# Designing a minibinder for a Bacillaceae four helix bundle protein

A tyrosine stands out on one helix of the target, a four helix bundle protein from Bacillaceae, offering a ring to pack against and a hydroxyl for hydrogen bonding. Both helices of the starting minibinder meet it. Every structure and binding outcome here is computed, and none is measured.

Target sequence: MQNKRLYLPDYHNLIVYQKAMDLVDLIKLLKVKLPSKEEQRLWKLVTSIPVRIAYGNSQFYENQKDYSLKMALNSARKVNELLLSISNERAIDQRIFQDLTGITIEICKILSRMINRETK

Starting binder sequence: MSKSIRDQFLEFFRPVKEFARQIRKKYREVVESGGDEVPPEFDEVVEDAELEALQEFLIALVKSEED

Predicted starting complex, target first:
Amino acid sequence: MQNKRLYLPDYHNLIVYQKAMDLVDLIKLLKVKLPSKEEQRLWKLVTSIPVRIAYGNSQFYENQKDYSLKMALNSARKVNELLLSISNERAIDQRIFQDLTGITIEICKILSRMINRETK
Amino acid sequence: MSKSIRDQFLEFFRPVKEFARQIRKKYREVVESGGDEVPPEFDEVVEDAELEALQEFLIALVKSEED
């Protein structure tokens, strides 16, 4: 009815959405005590990725979708920067750190391809 | 395994979008009945509130699954 165009996932969004949700789950494995504000910022950045992907896929107009995907990409880049900062200031398990940064980089690559698809 | 959190988040997505639609509709009705135009930034304000609500729900959902 009124919302038939607001919520239509496709295969590409499903894959990157799944990886973004996996990243959210993997963040729980980062067993580092952070100040409350920094922990909140980390969670906000990480969760903005799958939220922005889902929101962009629900948009009726292509440039609104593109904007949401660009915001998700920006958040993914900031997550990578924040993870590096944490690893420099605190002792963290190197395998967890590499798993987190690895999946974040994959998300960035997928989002970049999705955004560039609009240019033909 | 990977189906629960992902599906639960998407199920929350629909009512948040509907609530935002109702807000936009009601605000437009009030403003236009007064002979004014809806400010261009209003859509961004509603969008930001939608995204914040979705993010807070996802955080709560993931934390409630405690591993």

That tyrosine is the target's Tyr55, and the site continues across Val51, Tyr17 and Met21 to Trp43. Each trial introduces mutations into the template, meaning the best binder so far.

## Trial 1

Problem: Binder Glu47, in helix 2, rests against target Tyr55. Does Glu47Ile compromise predicted binding?

Solution: No, it matches the template, which stays. Isoleucine also lies against the ring, suggesting that this contact needs no charge.

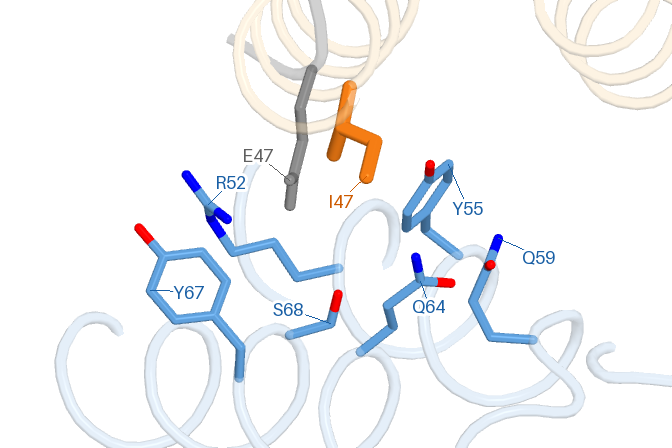
Glu47Ile near target Arg52, Tyr55 and Gln59, with the old side chain gray, the new one orange and target residues blue. Only one of the repeated predictions is pictured each time, with dashes for its possible hydrogen bonds; some don't hold up in repeat predictions, and the text doesn't count them.

## Trial 2

Problem: Asp67, in the binder's terminal loop, has no lasting target contact. What is the predicted binding consequence of Asp67Pro?

Solution: Essentially unaltered binding, so the template stays. Proline also makes no stable contact, and the chain end probably accommodates its rigidity.

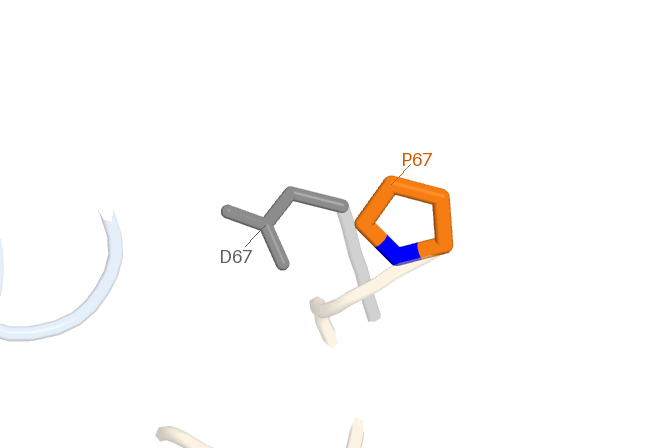
Asp67Pro, with the old binder overlaid on the new pose and no target residue near enough to draw.

## Trial 3

Problem: Binder Arg6, in helix 1, touches target Tyr17 and Met21 and forms a salt bridge with Asp22. Binder Arg21 has no steady partner, while Leu54, in helix 2, meets target Val51. How would Arg6Asp+Arg21Met+Leu54Met fare?

Solution: Likely on par with the template, which is retained. Asp6 hydrogen-bonds to target His12 and Tyr17, binder Met21 stays free, and Met54 meets target Val51, now joined by binder Leu51. These gains may offset the lost salt bridge.

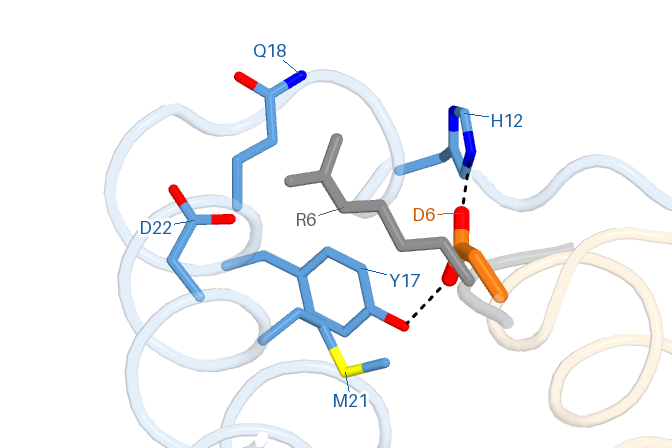
Arg6Asp near target His12, Tyr17, Met21 and Asp22.

## Trial 4

Problem: Binder Glu50, in helix 2, both hydrogen-bonds to and leans on target Tyr55. How does Glu50Arg compare with the template in predicted affinity?

Solution: It falls short and is dropped. The complex cannot be modelled reliably, but replacing a hydrogen-bond acceptor with a longer, positive donor plausibly spoils the pairing with the tyrosine.

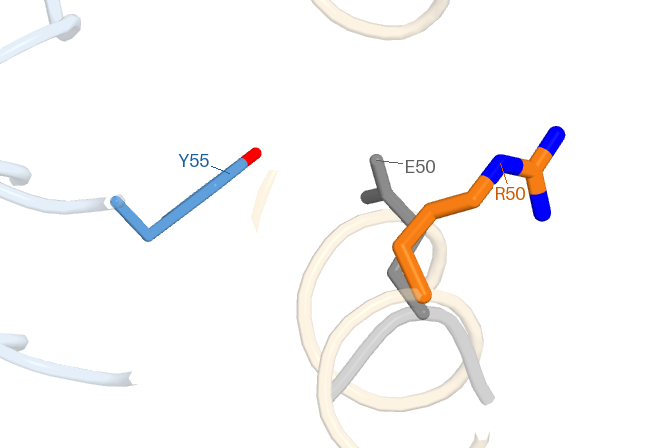
Glu50Arg beside target Tyr55.

## Trial 5

Problem: In binder helix 1, Leu10 touches target Tyr17 and Lys17 touches target Tyr55. In helix 2, Glu56 forms a salt bridge with target Lys44. Does Leu10Pro+Lys17Arg+Glu56Ser compromise predicted binding?

Solution: Yes, and the template stays. The variant's placement is uncertain. Proline may disrupt helix 1, although the three effects cannot be separated.

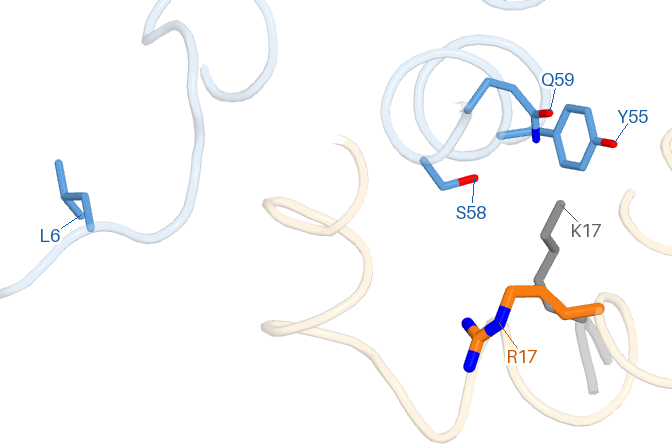
Lys17Arg near target Leu6, Tyr55, Ser58 and Gln59.

## Trial 6

Problem: Binder Lys63, late in helix 2, lies against target Trp43. What does Lys63Arg do to modelled binding?

Solution: It leaves it about the same and is not adopted. Arginine keeps the tryptophan contact and adds a salt bridge to target Glu39, perhaps too exposed to water to contribute much.

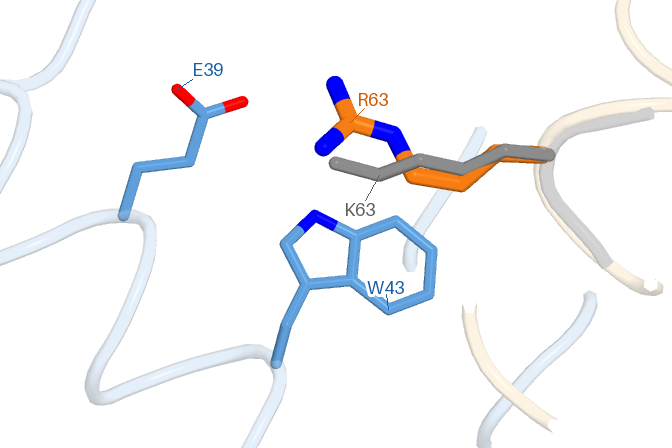
Lys63Arg beside target Glu39 and Trp43.

## Trial 7

Problem: Binder Leu58, in helix 2, nestles against target Met21 and Thr47. Were the binder to carry Leu58Lys, how would it fare?

Solution: Likely worse than the template, so leucine stays. No dependable pose emerges, but burying a charge against this largely nonpolar patch is probably costly.

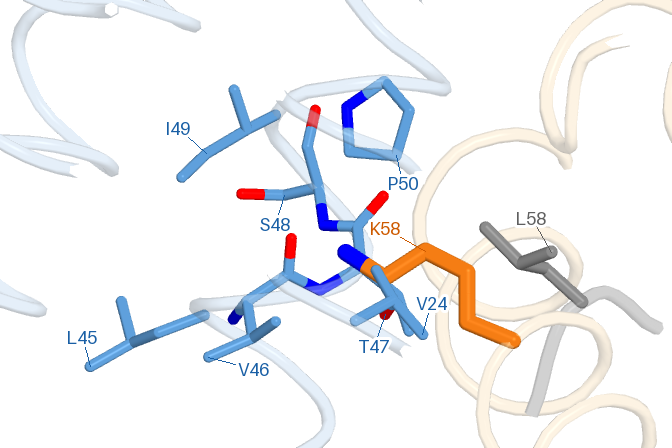
Leu58Lys overlaid on the earlier pose, near target Val24, Thr47 and Pro50.

## Trial 8

Problem: Binder Glu52, in helix 2, forms a salt bridge with target Lys44. How does Glu52Asp compare in expected affinity?

Solution: It closely matches the template, which stands. The shorter aspartate still makes the bridge, so either acid seems to serve.

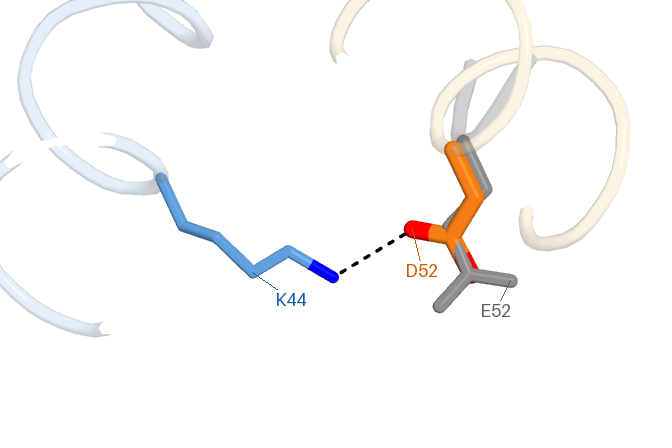
Glu52Asp beside target Lys44.

## Trial 9

Problem: Binder Arg6 contacts target Tyr17, Met21 and Asp22; binder Leu58 meets target Met21 and Thr47; and binder Val62 touches target Val24, Lys28 and Trp43. Does Arg6Thr+Leu58Tyr+Val62Ala compromise predicted binding?

Solution: Yes, and the set is discarded. Its contacts cannot be assigned with confidence. Threonine may forfeit the salt bridge, or tyrosine may crowd the leucine's site, but this trial isolates neither.

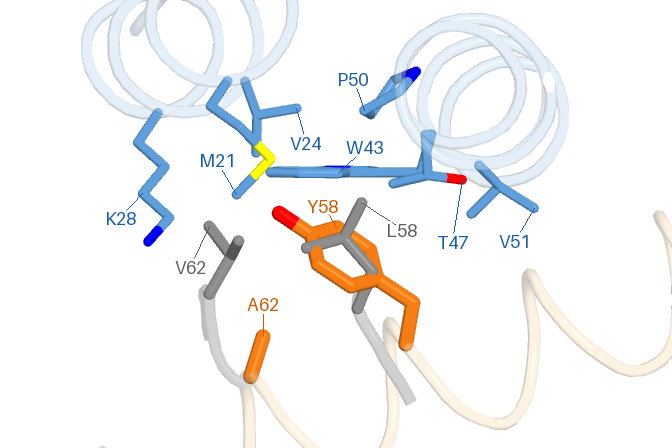
Leu58Tyr+Val62Ala near target Met21, Val24, Lys28, Trp43 and Thr47.

## Trial 10

Problem: Binder Val62, late in helix 2, sits against target Val24, Lys28 and Trp43. What is the predicted consequence of Val62Ala alone?

Solution: Enhanced binding in the prediction, making this the new template. Alanine retains target Trp43, and its backbone hydrogen-bonds to target Lys28. The smaller side chain may let the helix settle more comfortably. By inference, the loss in trial 9 involves its other mutations.

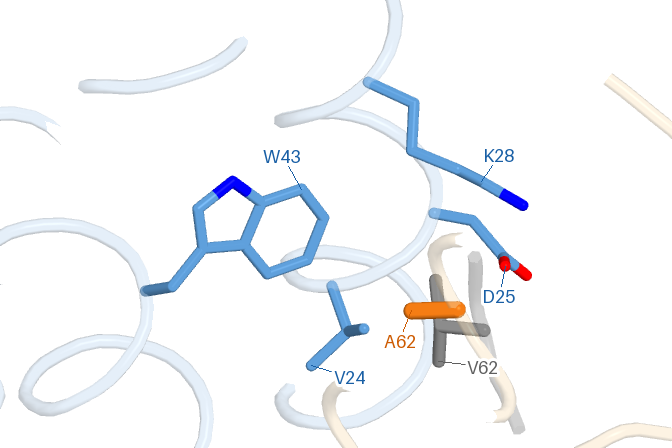
Val62Ala near target Val24, Asp25, Lys28 and Trp43.

## Trial 11

Problem: Binder Leu10, in helix 1, has no persistent target contact in the current template. How would a binder carrying Leu10Arg fare?

Solution: Likely better, and it becomes the template. Arg10 lies against target His12, and binder Arg6 gains a hydrogen bond to target Gln18 while leaving Tyr17. Binder Glu52 loses its bridge to target Lys44, and Ala62 its bond to target Lys28. Arginine's longer reach may outweigh these losses.

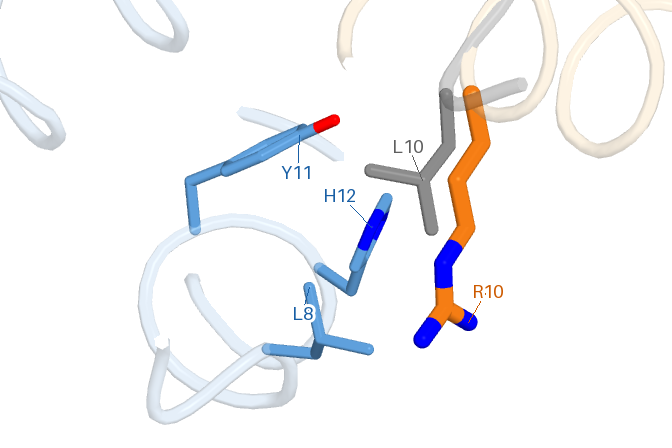
Leu10Arg near target Leu8, Tyr11 and His12.

## Trial 12

Problem: Binder Arg10 now rests on target His12. How does Arg10Pro compare with the template in predicted affinity?

Solution: It falls far short, so arginine stays. No trustworthy pose is found. Proline lacks the backbone hydrogen that a helix needs and probably distorts helix 1, an explanation that also fits trial 5.

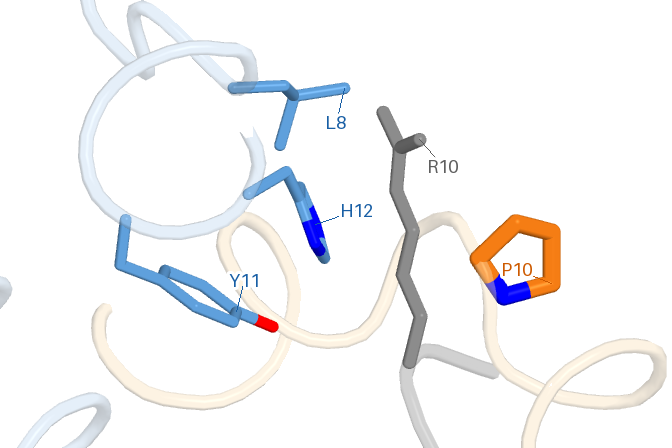
Arg10Pro overlaid on the earlier pose, near target Leu8, Tyr11 and His12.

## Trial 13

Problem: Along binder helix 1, Lys17 touches target Tyr55, while Arg21 and Lys25 have no regular target partners. Does Lys17Met+Arg21Ala+Lys25Asp compromise predicted binding?

Solution: No, it is an improvement, and all three enter the template. Met17 lies against target Tyr55, Ala21 meets target Leu6, and binder Asp25 stays free. Binder Arg24 gains a hydrogen bond to target Tyr55, and Glu47 a salt bridge to target Arg52. A less positive, more nonpolar face may suit this region, though no single mutation can take the credit.

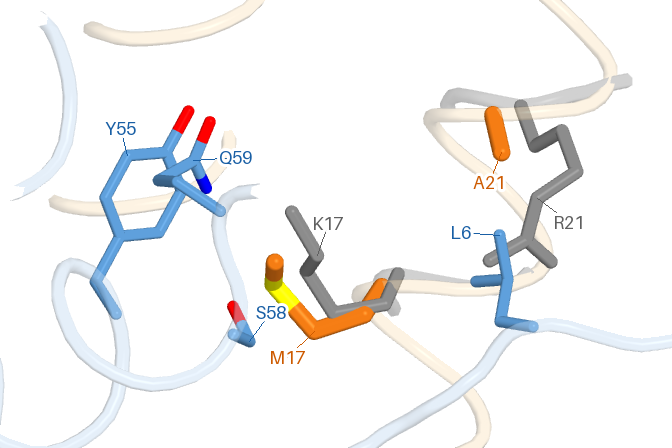
Lys17Met+Arg21Ala near target Leu6, Tyr55, Ser58 and Gln59.

## Trial 14

Problem: Binder Pro15 sits within helix 1, without a stable target contact. What does Pro15Lys mean for computed binding?

Solution: It enhances it, and the mutation is carried forward. Lysine has no steady partner either, but binder Phe9 regains target Tyr17, while Arg24 loses its bond to target Tyr55. The contacts hardly explain the gain; removing proline may regularise the helix.

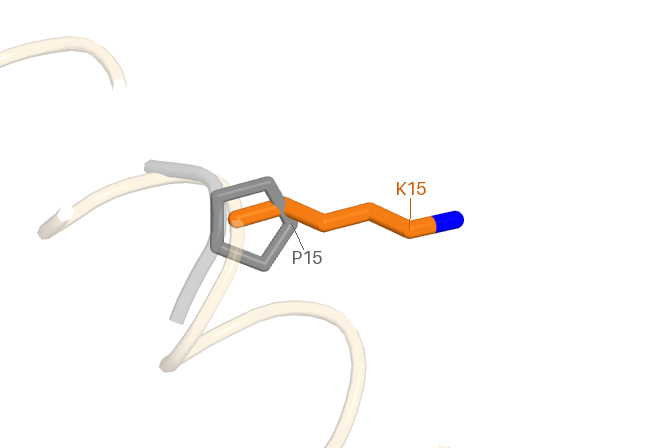
Pro15Lys, with no target residue close enough to show.

## Trial 15

Problem: Glu66, in the binder's terminal loop, makes no consistent target contact. Were it changed by Glu66Asp, how would the binder fare?

Solution: Likely on par with the template, which stays. Aspartate only grazes target Lys28, probably too lightly to matter.

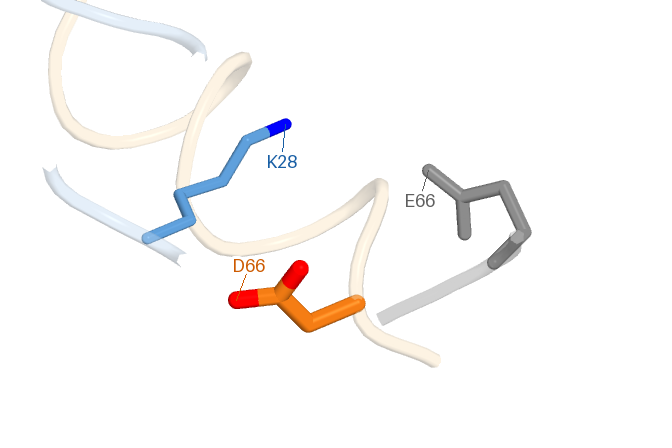
Glu66Asp near target Lys28, with the old binder overlaid on the new pose.

## Trial 16

Problem: Binder Ala20, in helix 1, has no lasting hold on the target. How does Ala20Gly compare in modelled affinity?

Solution: It matches the template closely and is not kept. Glycine adds no contact, and the helix apparently tolerates its flexibility here.

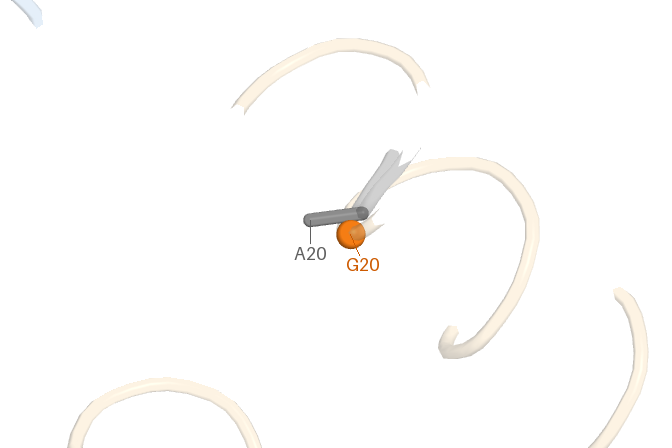
Ala20Gly, with no target residue within drawing range.

## Trial 17

Problem: Binder Lys26 in helix 1, Asp48 in helix 2 and Glu66 in the loop all lack steady target partners. Does Lys26Arg+Asp48Glu+Glu66Asp compromise predicted binding?

Solution: No, it matches the template, which stands. The new residues preserve their charges and make no stable target contact, which probably explains the tie.

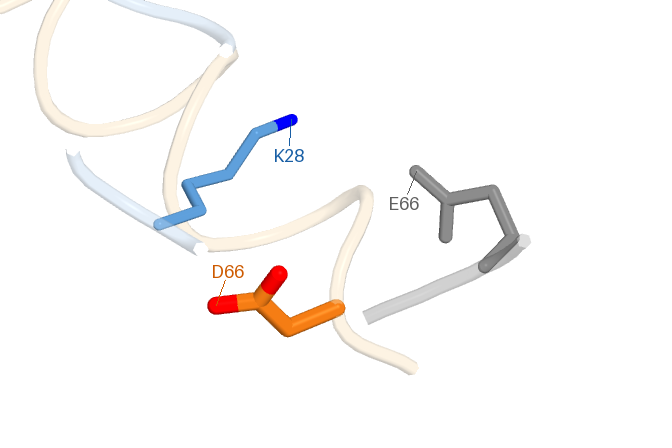
Glu66Asp near target Lys28, with the old binder superimposed on the new pose.

## The resulting design

The best design comes from trial 14 and carries Leu10Arg+Pro15Lys+Lys17Met+Arg21Ala+Lys25Asp+Val62Ala. It is predicted to bind far better than the start, with a confidently modelled interface.

Final binder sequence: MSKSIRDQFREFFRKVMEFAAQIRDKYREVVESGGDEVPPEFDEVVEDAELEALQEFLIALAKSEED

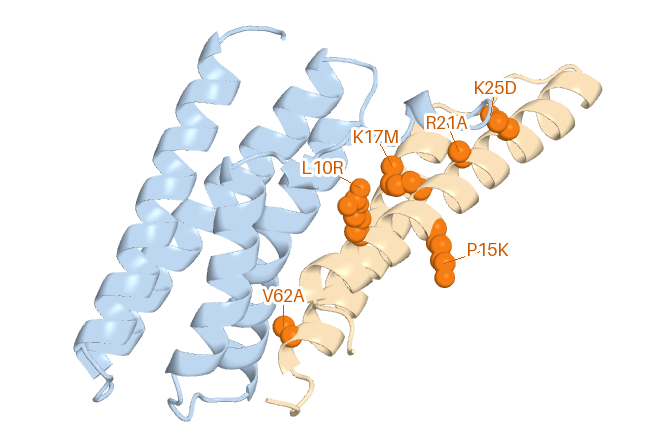
The final complex, with the target pale blue, the binder pale orange and side chains that differ from the start as orange spheres.

## What this target wants

The predictions favor surrounding target Tyr55 with nonpolar binder side chains, here Phe13, Met17 and Leu51, plus a hydrogen-bond acceptor at Glu50. Binder position 47 accepts glutamate or isoleucine.

Nonpolar packing continues with binder Phe9 and Leu54 on target Val51, and Leu58 on target Met21 and Thr47. Binder Ile59, Ala62 and Lys63 cover target Trp43, with small alanine preferred to valine at 62. Long polar side chains complete the modelled interface: binder Arg6 engages target Gln18, Asp22 and Asp25; binder Arg10 meets target His12; and binder Gln55 hydrogen-bonds to target Thr47 and the Lys44 backbone.

Extra salt bridges at the edge and changes to the tail offer little in these trials. The predictions favor keeping proline out of binder positions 10 and 15, avoiding a positive charge at 50 or 58, and treating a bulky ring at 58, tried only in combination, with caution.